# A minibinder against peroxisomal trans-2-enoyl-CoA reductase

The target was a peroxisomal trans-2-enoyl-CoA reductase sequence from Pseudomonadota, possibly just one domain of the protein.

Target sequence: MISDRRGITINVVQPGPIDTDANPANGPMRDMLHSFMAIKRHGQPEEVAGMVAWLAGPEASFVTGAMHTIDGAFGA

The site combined a strand running from Thr9 to Pro15, the loops on either side, and a helical face from Pro45 to Ala56. Against it lay a 72-residue minibinder.

Starting binder: SEIERAALREFQPRDGTFVVIVYDPEARTGLGEPSFRRIAAAVRRADPDLEVKLAFANGDPLVLVRLKPPPQ

Computed backbone of the complex, before any changes:
Amino acid sequence: MISDRRGITINVVQPGPIDTDANPANGPMRDMLHSFMAIKRHGQPEEVAGMVAWLAGPEASFVTGAMHTIDGAFGA
Amino acid sequence: SEIERAALREFQPRDGTFVVIVYDPEARTGLGEPSFRRIAAAVRRADPDLEVKLAFANGDPLVLVRLKPPPQ
């Protein structure tokens, strides 16, 4: 059981291409990465952070045991 | 799973704790440790009440997140 009846949740967030110095949005991989995506841009670290903060917060108490993608439909 | 067990060991959560793990299995997007550091920093900025740790499982970076426990 991923969570238990004491109200503990556990969730995974799987990011897609994210705009960082190590993976820049305008870098040499841009066209190749965007070709696999429905939303053809890199995500921002702040977009990942928003989902993470929501899942860690009180409104997400019924959400548990899942892998949640935030990836512009990368590889879909 | 191993990453879920790692998070439970690291945080030892008590009742009502919501644990989030940022993880990219098999490095699907090519994100490595520097990108995970940037995500961790963004999570800390988004909500200062979150506890955020960078960790590794089998060489893969993880960002582990929960709300900080209330002070005793």
């Amino acid at each position: 059981m991923i969570s238990d009846r004491r109200g503990i949740t556990i969730n995974v967030v799987q990011p897609g291409p994210i705009d960082t110095d190590a993976n820049p949005a305008n870098g040499p991989m841009r066209d190749m990465l965007h070709s696999f995506m429905a939303i053809k841009r890199h995500g921002q670290p702040e977009e990942v952070a928003g989902m993470v903060a929501w899942l860690a917060g009180p409104e997400a108490s019924f959400v548990t045991g899942a892998m949640h993608t935030i990836d512009g439909a990368f590889g879909a | 799973s191993e990453i879920e067990r790692a998070a439970l060991r690291e945080f030892q959560p008590r009742d009502g704790t919501f644990v989030v793990i940022v993880y990219d299995p098999e490095a699907r997007t090519g994100l490595g440790e520097p990108s995970f550091r940037r995500i961790a920093a963004a999570v800390r900025r988004a909500d200062p009440d979150l506890e955020v740790k960078l960790a590794f499982a089998n060489g893969d970076p993880l960002v582990l997140v929960r709300l900080k426990p209330p002070p005793q």

The binder's first strand paired with the target strand, while its second helix rested on the target's helical face and Thr20 loop. Every structure and effect here was computed, and none was measured. Each mutant altered the binder and was compared with the baseline, the best design up to that point.

## The second helix and its neighbours

We began with A42V/V43W, and predicted affinity fell sharply. Val42 still touched target Pro45. Trp43 kept valine's contacts with target Ala49 and Val52, adding Val48 and a hydrogen bond to the Pro45 backbone. But the binder loop following the first strand lost contacts with target Gln14, Met67 and Asn23, suggesting that the extra bulk had shifted the binder.

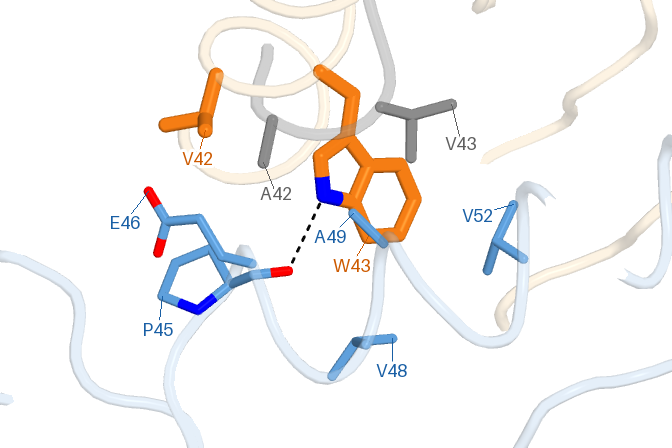
A42V/V43W beside target Pro45, Val48, Ala49 and Val52, with old side chains gray, new ones orange and target residues blue. Only one of the repeated predictions is pictured each time, with dashes for its possible hydrogen bonds; the description keeps to bonds found in a majority of the models.

T17M/T29Y/S35R was predicted to bind worse. Met17 added packing on target Ile8, but Tyr29 lost target Pro17, and Arg35 traded serine's hydrogen bond to target Thr20 for bonds to the Pro15 and Gly16 backbone. Binder Arg28 also lost its salt bridge to target Asp71. The larger side chains may have fitted this loop less closely.

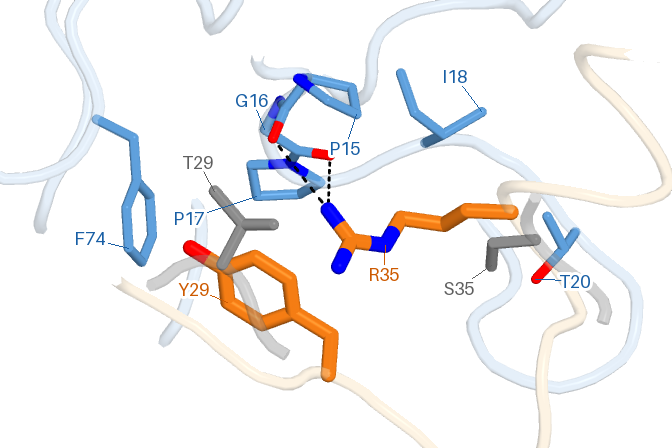
T29Y and S35R near target Pro15, Gly16, Pro17 and Thr20, with the old binder laid onto the new pose.

## The paired strand

With G16Q/I21V, predicted affinity held steady. Both positions kept their backbone hydrogen bonds, Gln16 to target Arg6 and Val21 to target Asn11 and Val13. The shorter valine no longer packed on target Val12, a contact that seemed dispensable.

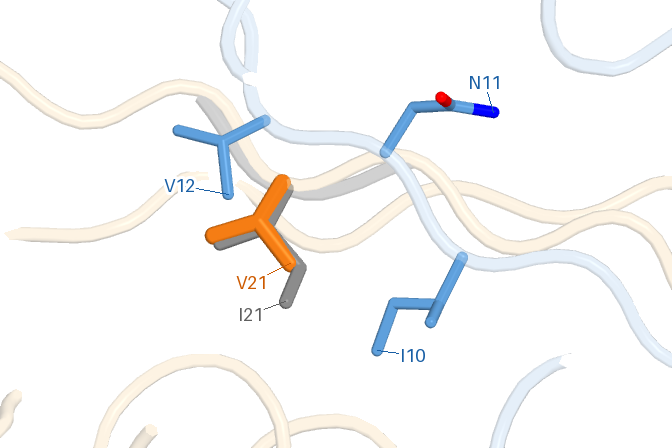
I21V opposite target Ile10, Asn11 and Val12.

For L8M/I21T/Y23R, the predicted effect was negative. Strand pairing survived at both 21 and 23, and Arg23 picked up the target Val12 contact that Thr21 gave up. However, neither Met8 nor binder Val19 now packed on target Ile10. Poorer cover of this hydrophobic side chain was one possible cause.

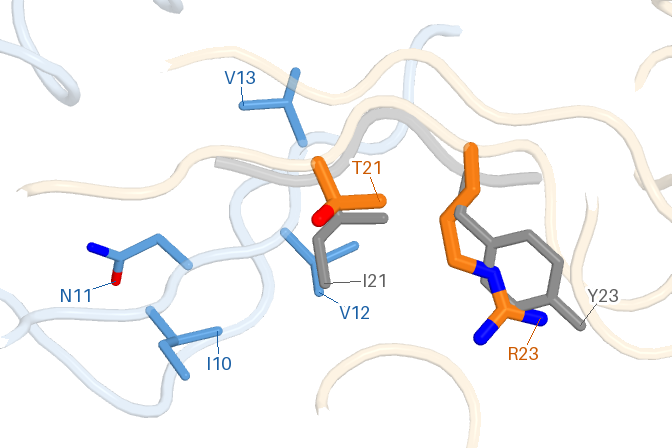
I21T and Y23R along target Ile10, Asn11, Val12 and Val13.

## Around the target's Thr20 loop

Next came L8R/R38E, and predicted affinity rose. Arg8, in the first helix, only grazed target Ile2 and Ile10. At 38, arginine had simply packed on target Thr20, whereas glutamate also hydrogen-bonded to the backbone of Asp21 and Ala22. A carboxylate suits exposed backbone NH groups, which may have outweighed the nearby negative charge of Asp21. The mutations were not tested separately, and both entered the baseline.

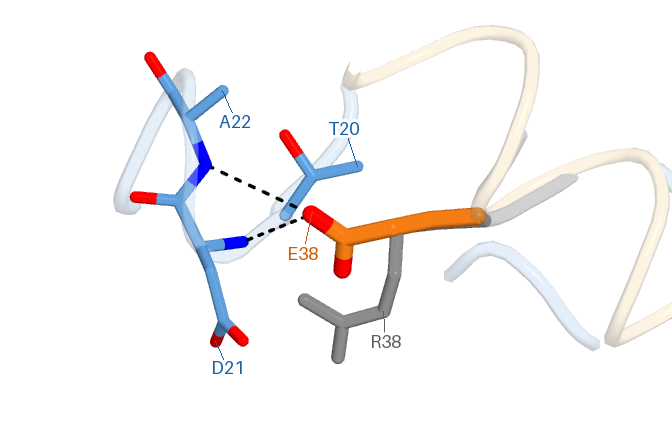
R38E beside target Thr20, Asp21 and Ala22.

L31F/A42I was predicted to bind far worse. Leucine had nestled among target Pro15, Ile18 and Asn23, but the rigid phenyl ring retained only Ile18. Ile42 stayed on target Pro45, while binder Ile39 lost target Val48. Once again, a branched residue at 42 had accompanied a steep drop, though never on its own.

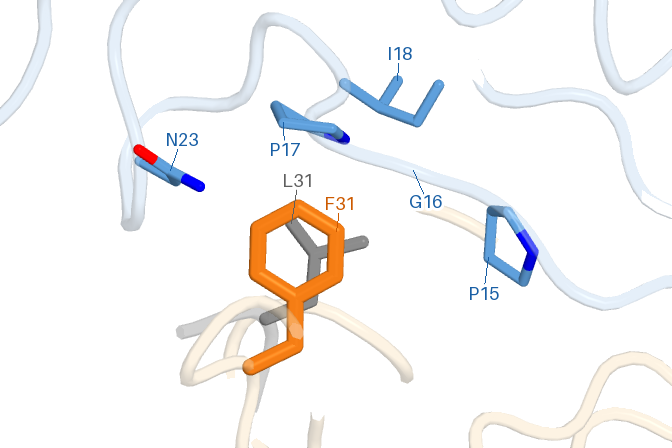
L31F among target Pro15, Ile18 and Asn23.

Predicted affinity also fell with D15L/S35T/E38H. Leu15 still lay against target Arg6, and Thr35 preserved the hydrogen bond to target Thr20. His38, though, made neither of glutamate's backbone bonds, and binder Gly16 lost its bond to Arg6. The binder's hold had plausibly loosened at both ends of the paired strand.

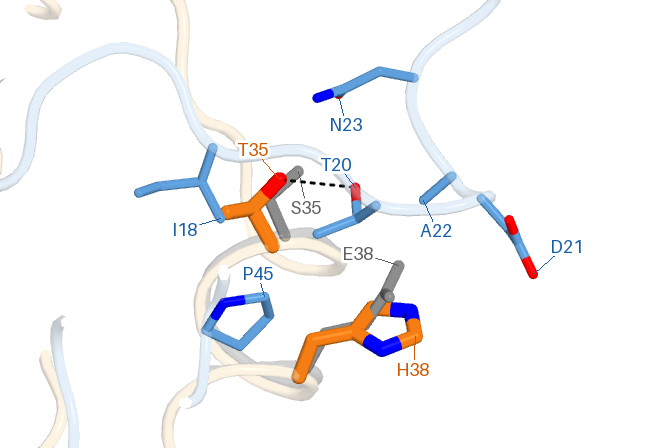
S35T and E38H near target Ile18, Thr20, Asp21 and Ala22.

## The target's helix end and neighbouring loops

F18R/V19I/R28Y had a positive predicted effect. Phe18 had spread over target Thr9, Ala56, Gly57, Pro58 and Ser61. Arg18 covered less, but hydrogen-bonded to the backbone of Ala56 and Gly57, where the end of a helix offers free carbonyls to a donor. Ile19 kept the strand pairing and target Ile10 contact, and Tyr28 packed on target Phe74 as arginine had. The new bonds were an appealing explanation, but not an isolated one. All three mutations were carried forward.

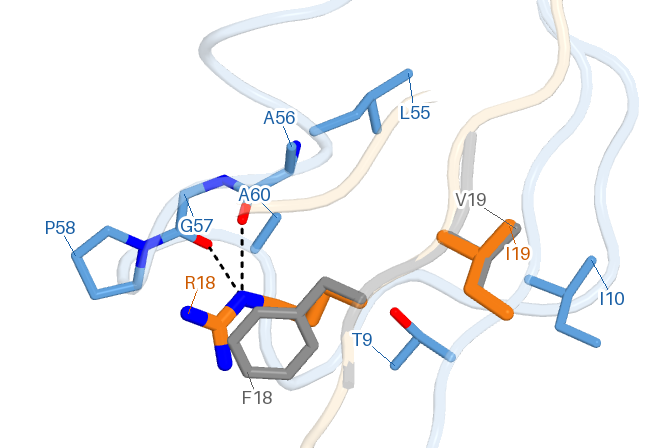
F18R and V19I beside target Thr9, Ile10, Ala56 and Gly57.

With T29N/E38R, predicted affinity dropped. Asn29 gained a hydrogen bond to the target's Pro15 backbone but let go of Pro17. Restoring arginine at 38 removed the bonds to target Asp21 and Ala22. That fitted the idea that backbone bonding mattered more here than charge complementarity, although Asn29 could have shared the cost.

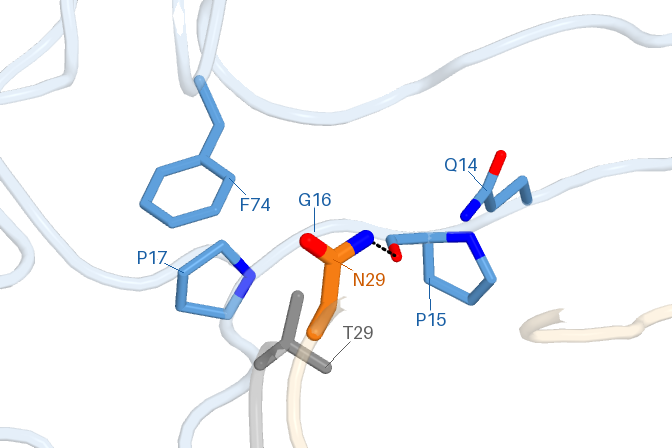
T29N near target Pro15, Gly16, Pro17 and Phe74.

The predicted effect of V22S/L50F/L67F was strongly negative. In the binder's sheet, Ser22 bonded to target Val13 through its backbone but lost valine's packing on Pro15. Phe50 spread from target Ala53 onto Val52 and Ala56, while Phe67 found no lasting contact. Binder Thr17 came unpaired from target Thr9, and Arg18 lost its helix-end bonds. Lost hydrophobic packing, crowding by Phe50, or both might have been responsible.

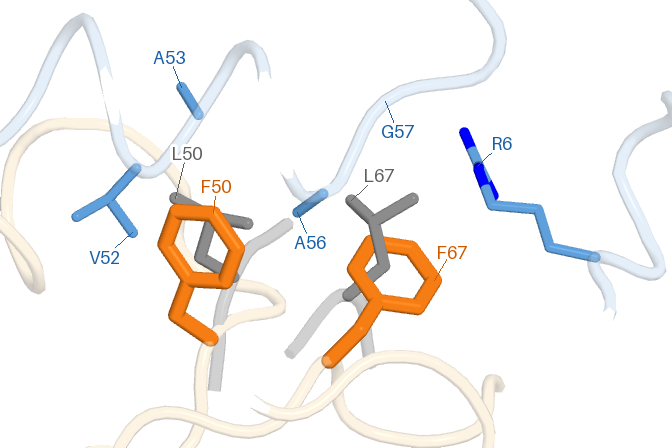
L50F and L67F facing target Val52, Ala53, Ala56 and Gly57.

R18Q/T29V/A46W left predicted affinity about where it was. Gln18 bonded to the backbone of target Leu55 and Gly57, suggesting that a neutral donor could serve here too. Val29 matched threonine's packing. Trp46, in the second helix, reached target Glu46, Ala49 and Gly50, but the added surface brought no net gain.

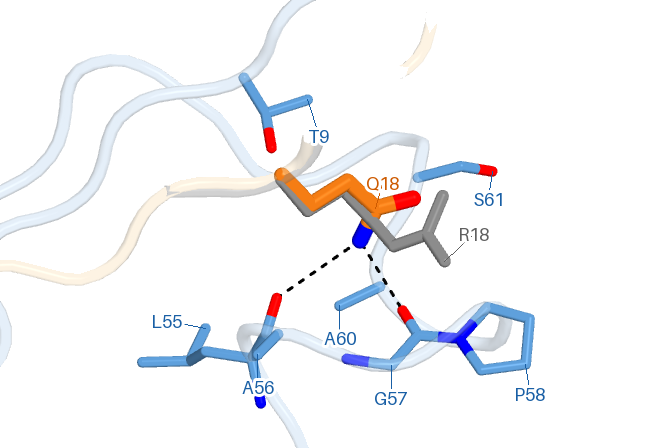
R18Q beside target Thr9, Leu55, Ala56, Gly57 and Ser61.

D15Q/T17A was likewise predicted to bind about as well as the baseline. Gln15 touched target Arg6 without aspartate's salt bridge, and Ala17 kept the pairing with target Thr9 while adding Ile8. Binder Arg18 moved its hydrogen bonding from the helix end to the target's Gly7 backbone, so its exact partners appeared negotiable.

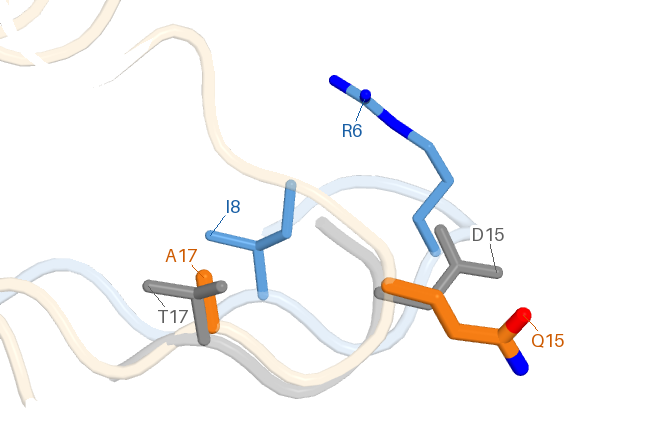
D15Q and T17A near target Arg6 and Ile8.

## The sheet face and the loop beyond it

Predicted affinity fell steeply with T17H/V22F/E38N. His17 preserved the backbone pairing, but Phe22 packed on target Val13 in place of Pro15. Asn38 bonded to the backbone of target Asp21 and missed Ala22. Since that Ala22 bond had also vanished in the R18Q mutant without a net predicted cost, a poor fit of the ring at 22 seemed a reasonable suspect.

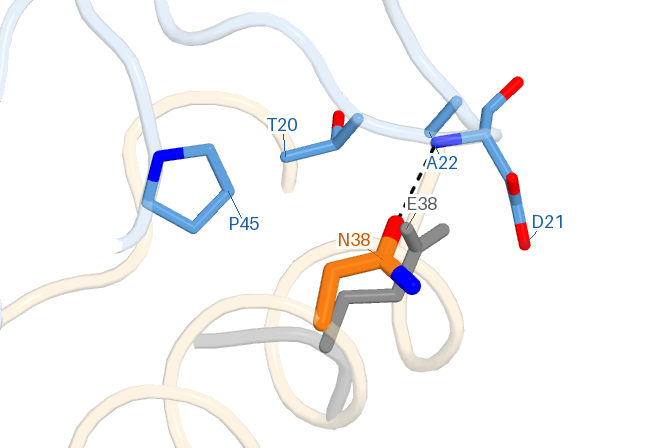
E38N beside target Thr20, Asp21 and Ala22.

For V22L/L67F, the predicted effect was neutral. Leu22 kept target Pro15 and added Val13, while Phe67 settled on target Ala56 and Gly57, which leucine had only brushed. Phe67 could therefore be tolerated, pointing suspicion for the earlier drop toward Ser22 or Phe50.

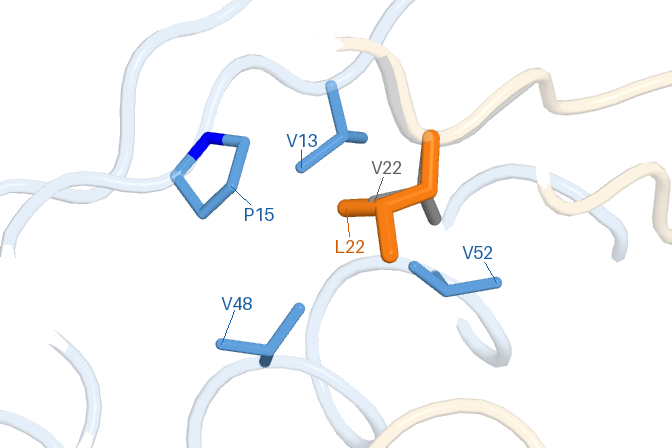
V22L among target Val13, Pro15, Val48 and Val52.

P25Y/E26L/I39V made little difference to predicted affinity. Tyr25 stayed on target Met67 and bonded through its backbone to Gln14, which Leu26 now packed against. In the second helix, Val39 still reached target Val48. The loop seemed able to accept other side chains as long as its partners stayed covered.

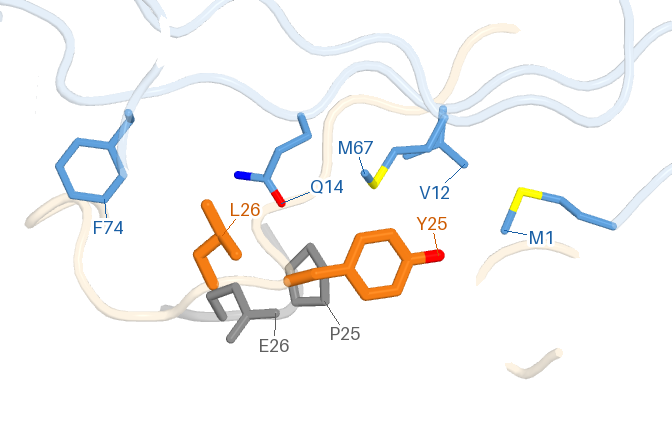
P25Y and E26L near target Gln14 and Met67.

## The approach to the paired strand

I3L/P13E/R14E was predicted to bind worse. Positions 3 and 14 made only glancing contacts before and after. Pro13, however, had packed on target Ile8 and bonded through its backbone to Arg6, and Glu13 did neither. Proline's rigidity may have held this loop in place, and new negative charges near Arg6 did not compensate.

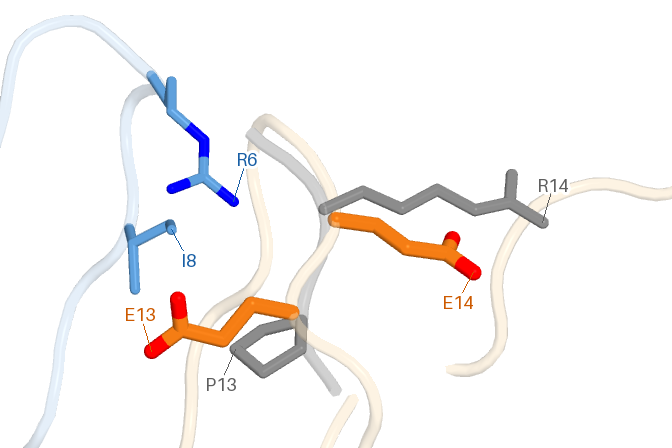
P13E and R14E beside target Arg6 and Ile8.

R18L/I21K/Y23M had a strongly negative predicted effect. Leu18, which has no side-chain donor, left the target's helix end. Lys21 lost the backbone bonds to target Asn11 and Val13, and Met23 lost its own to Val13. Much of the strand pairing had come apart, probably explaining the size of the drop.

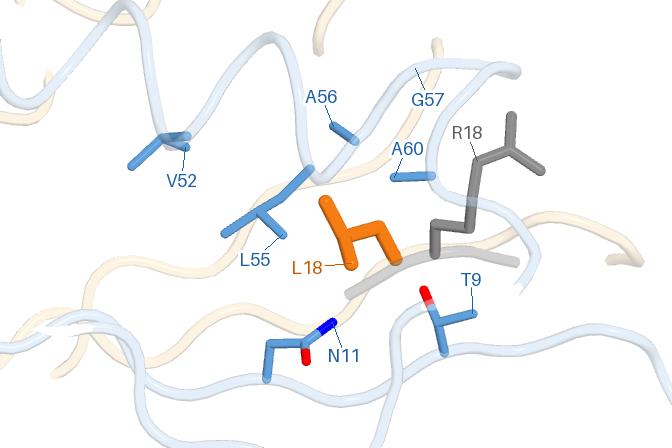
R18L near target Thr9, Asn11, Ala56 and Gly57.

With R18L/A42E, predicted affinity fell. Leu18 again left the helix end, this time pairing with target Thr9 and Asn11 and packing on Ile10. Those had been binder Ile19's partners, suggesting that the strand had slipped in register. Glu42 kept target Pro45 but sat close to the like-charged Glu46, so either mutation could have contributed.

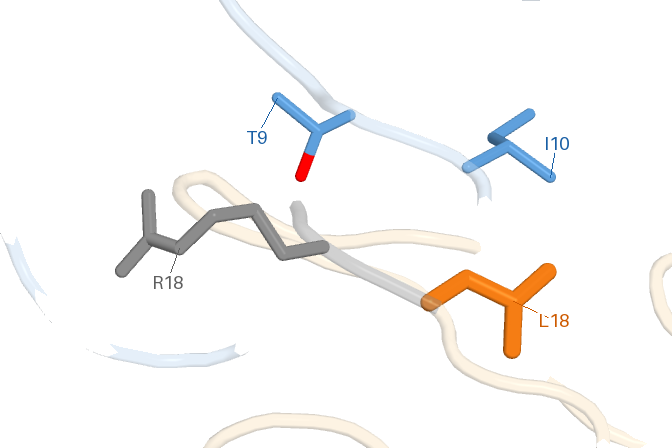
R18L beside target Thr9 and Ile10, with the old binder laid onto the new pose.

## What the target wanted

The best design overall carried L8R/F18R/V19I/R28Y/R38E. It was predicted to bind far better than the starting binder, with a confidently modelled interface.

Final binder: SEIERAARREFQPRDGTRIVIVYDPEAYTGLGEPSFREIAAAVRRADPDLEVKLAFANGDPLVLVRLKPPPQ

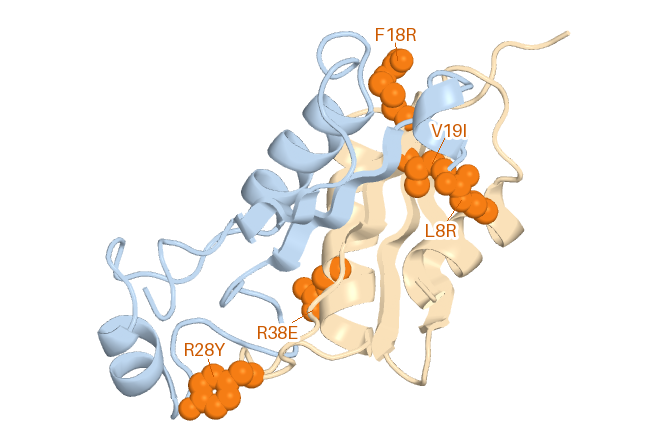
The final complex, with the target pale blue, the binder pale orange and side chains that differ from the start as orange spheres.

Because mutations always came in groups, preferences at single positions remained inferences. Above all, the predictions favored intact backbone pairing from binder residues 17, 19, 21 and 23 to target Thr9, Asn11 and Val13, with Pro13 leading into it. They favored moderate aliphatic side chains for packing: valine or leucine at 22 and Leu31 against target Pro15, and Val20, Val43 and Leu50 on the target's helical face, with a small alanine at 42.

At the edges, the predictions favored side chains able to bond to exposed target backbone: arginine or glutamine at binder position 18 for the helix end, and glutamate at 38 for the Asp21 loop. They argued against combinations with aromatic bulk at 22, 31, 43 or 50, serine at 22, larger residues at 42, leucine at 18 or lysine at 21, and against gaining local contacts at the expense of the paired strand.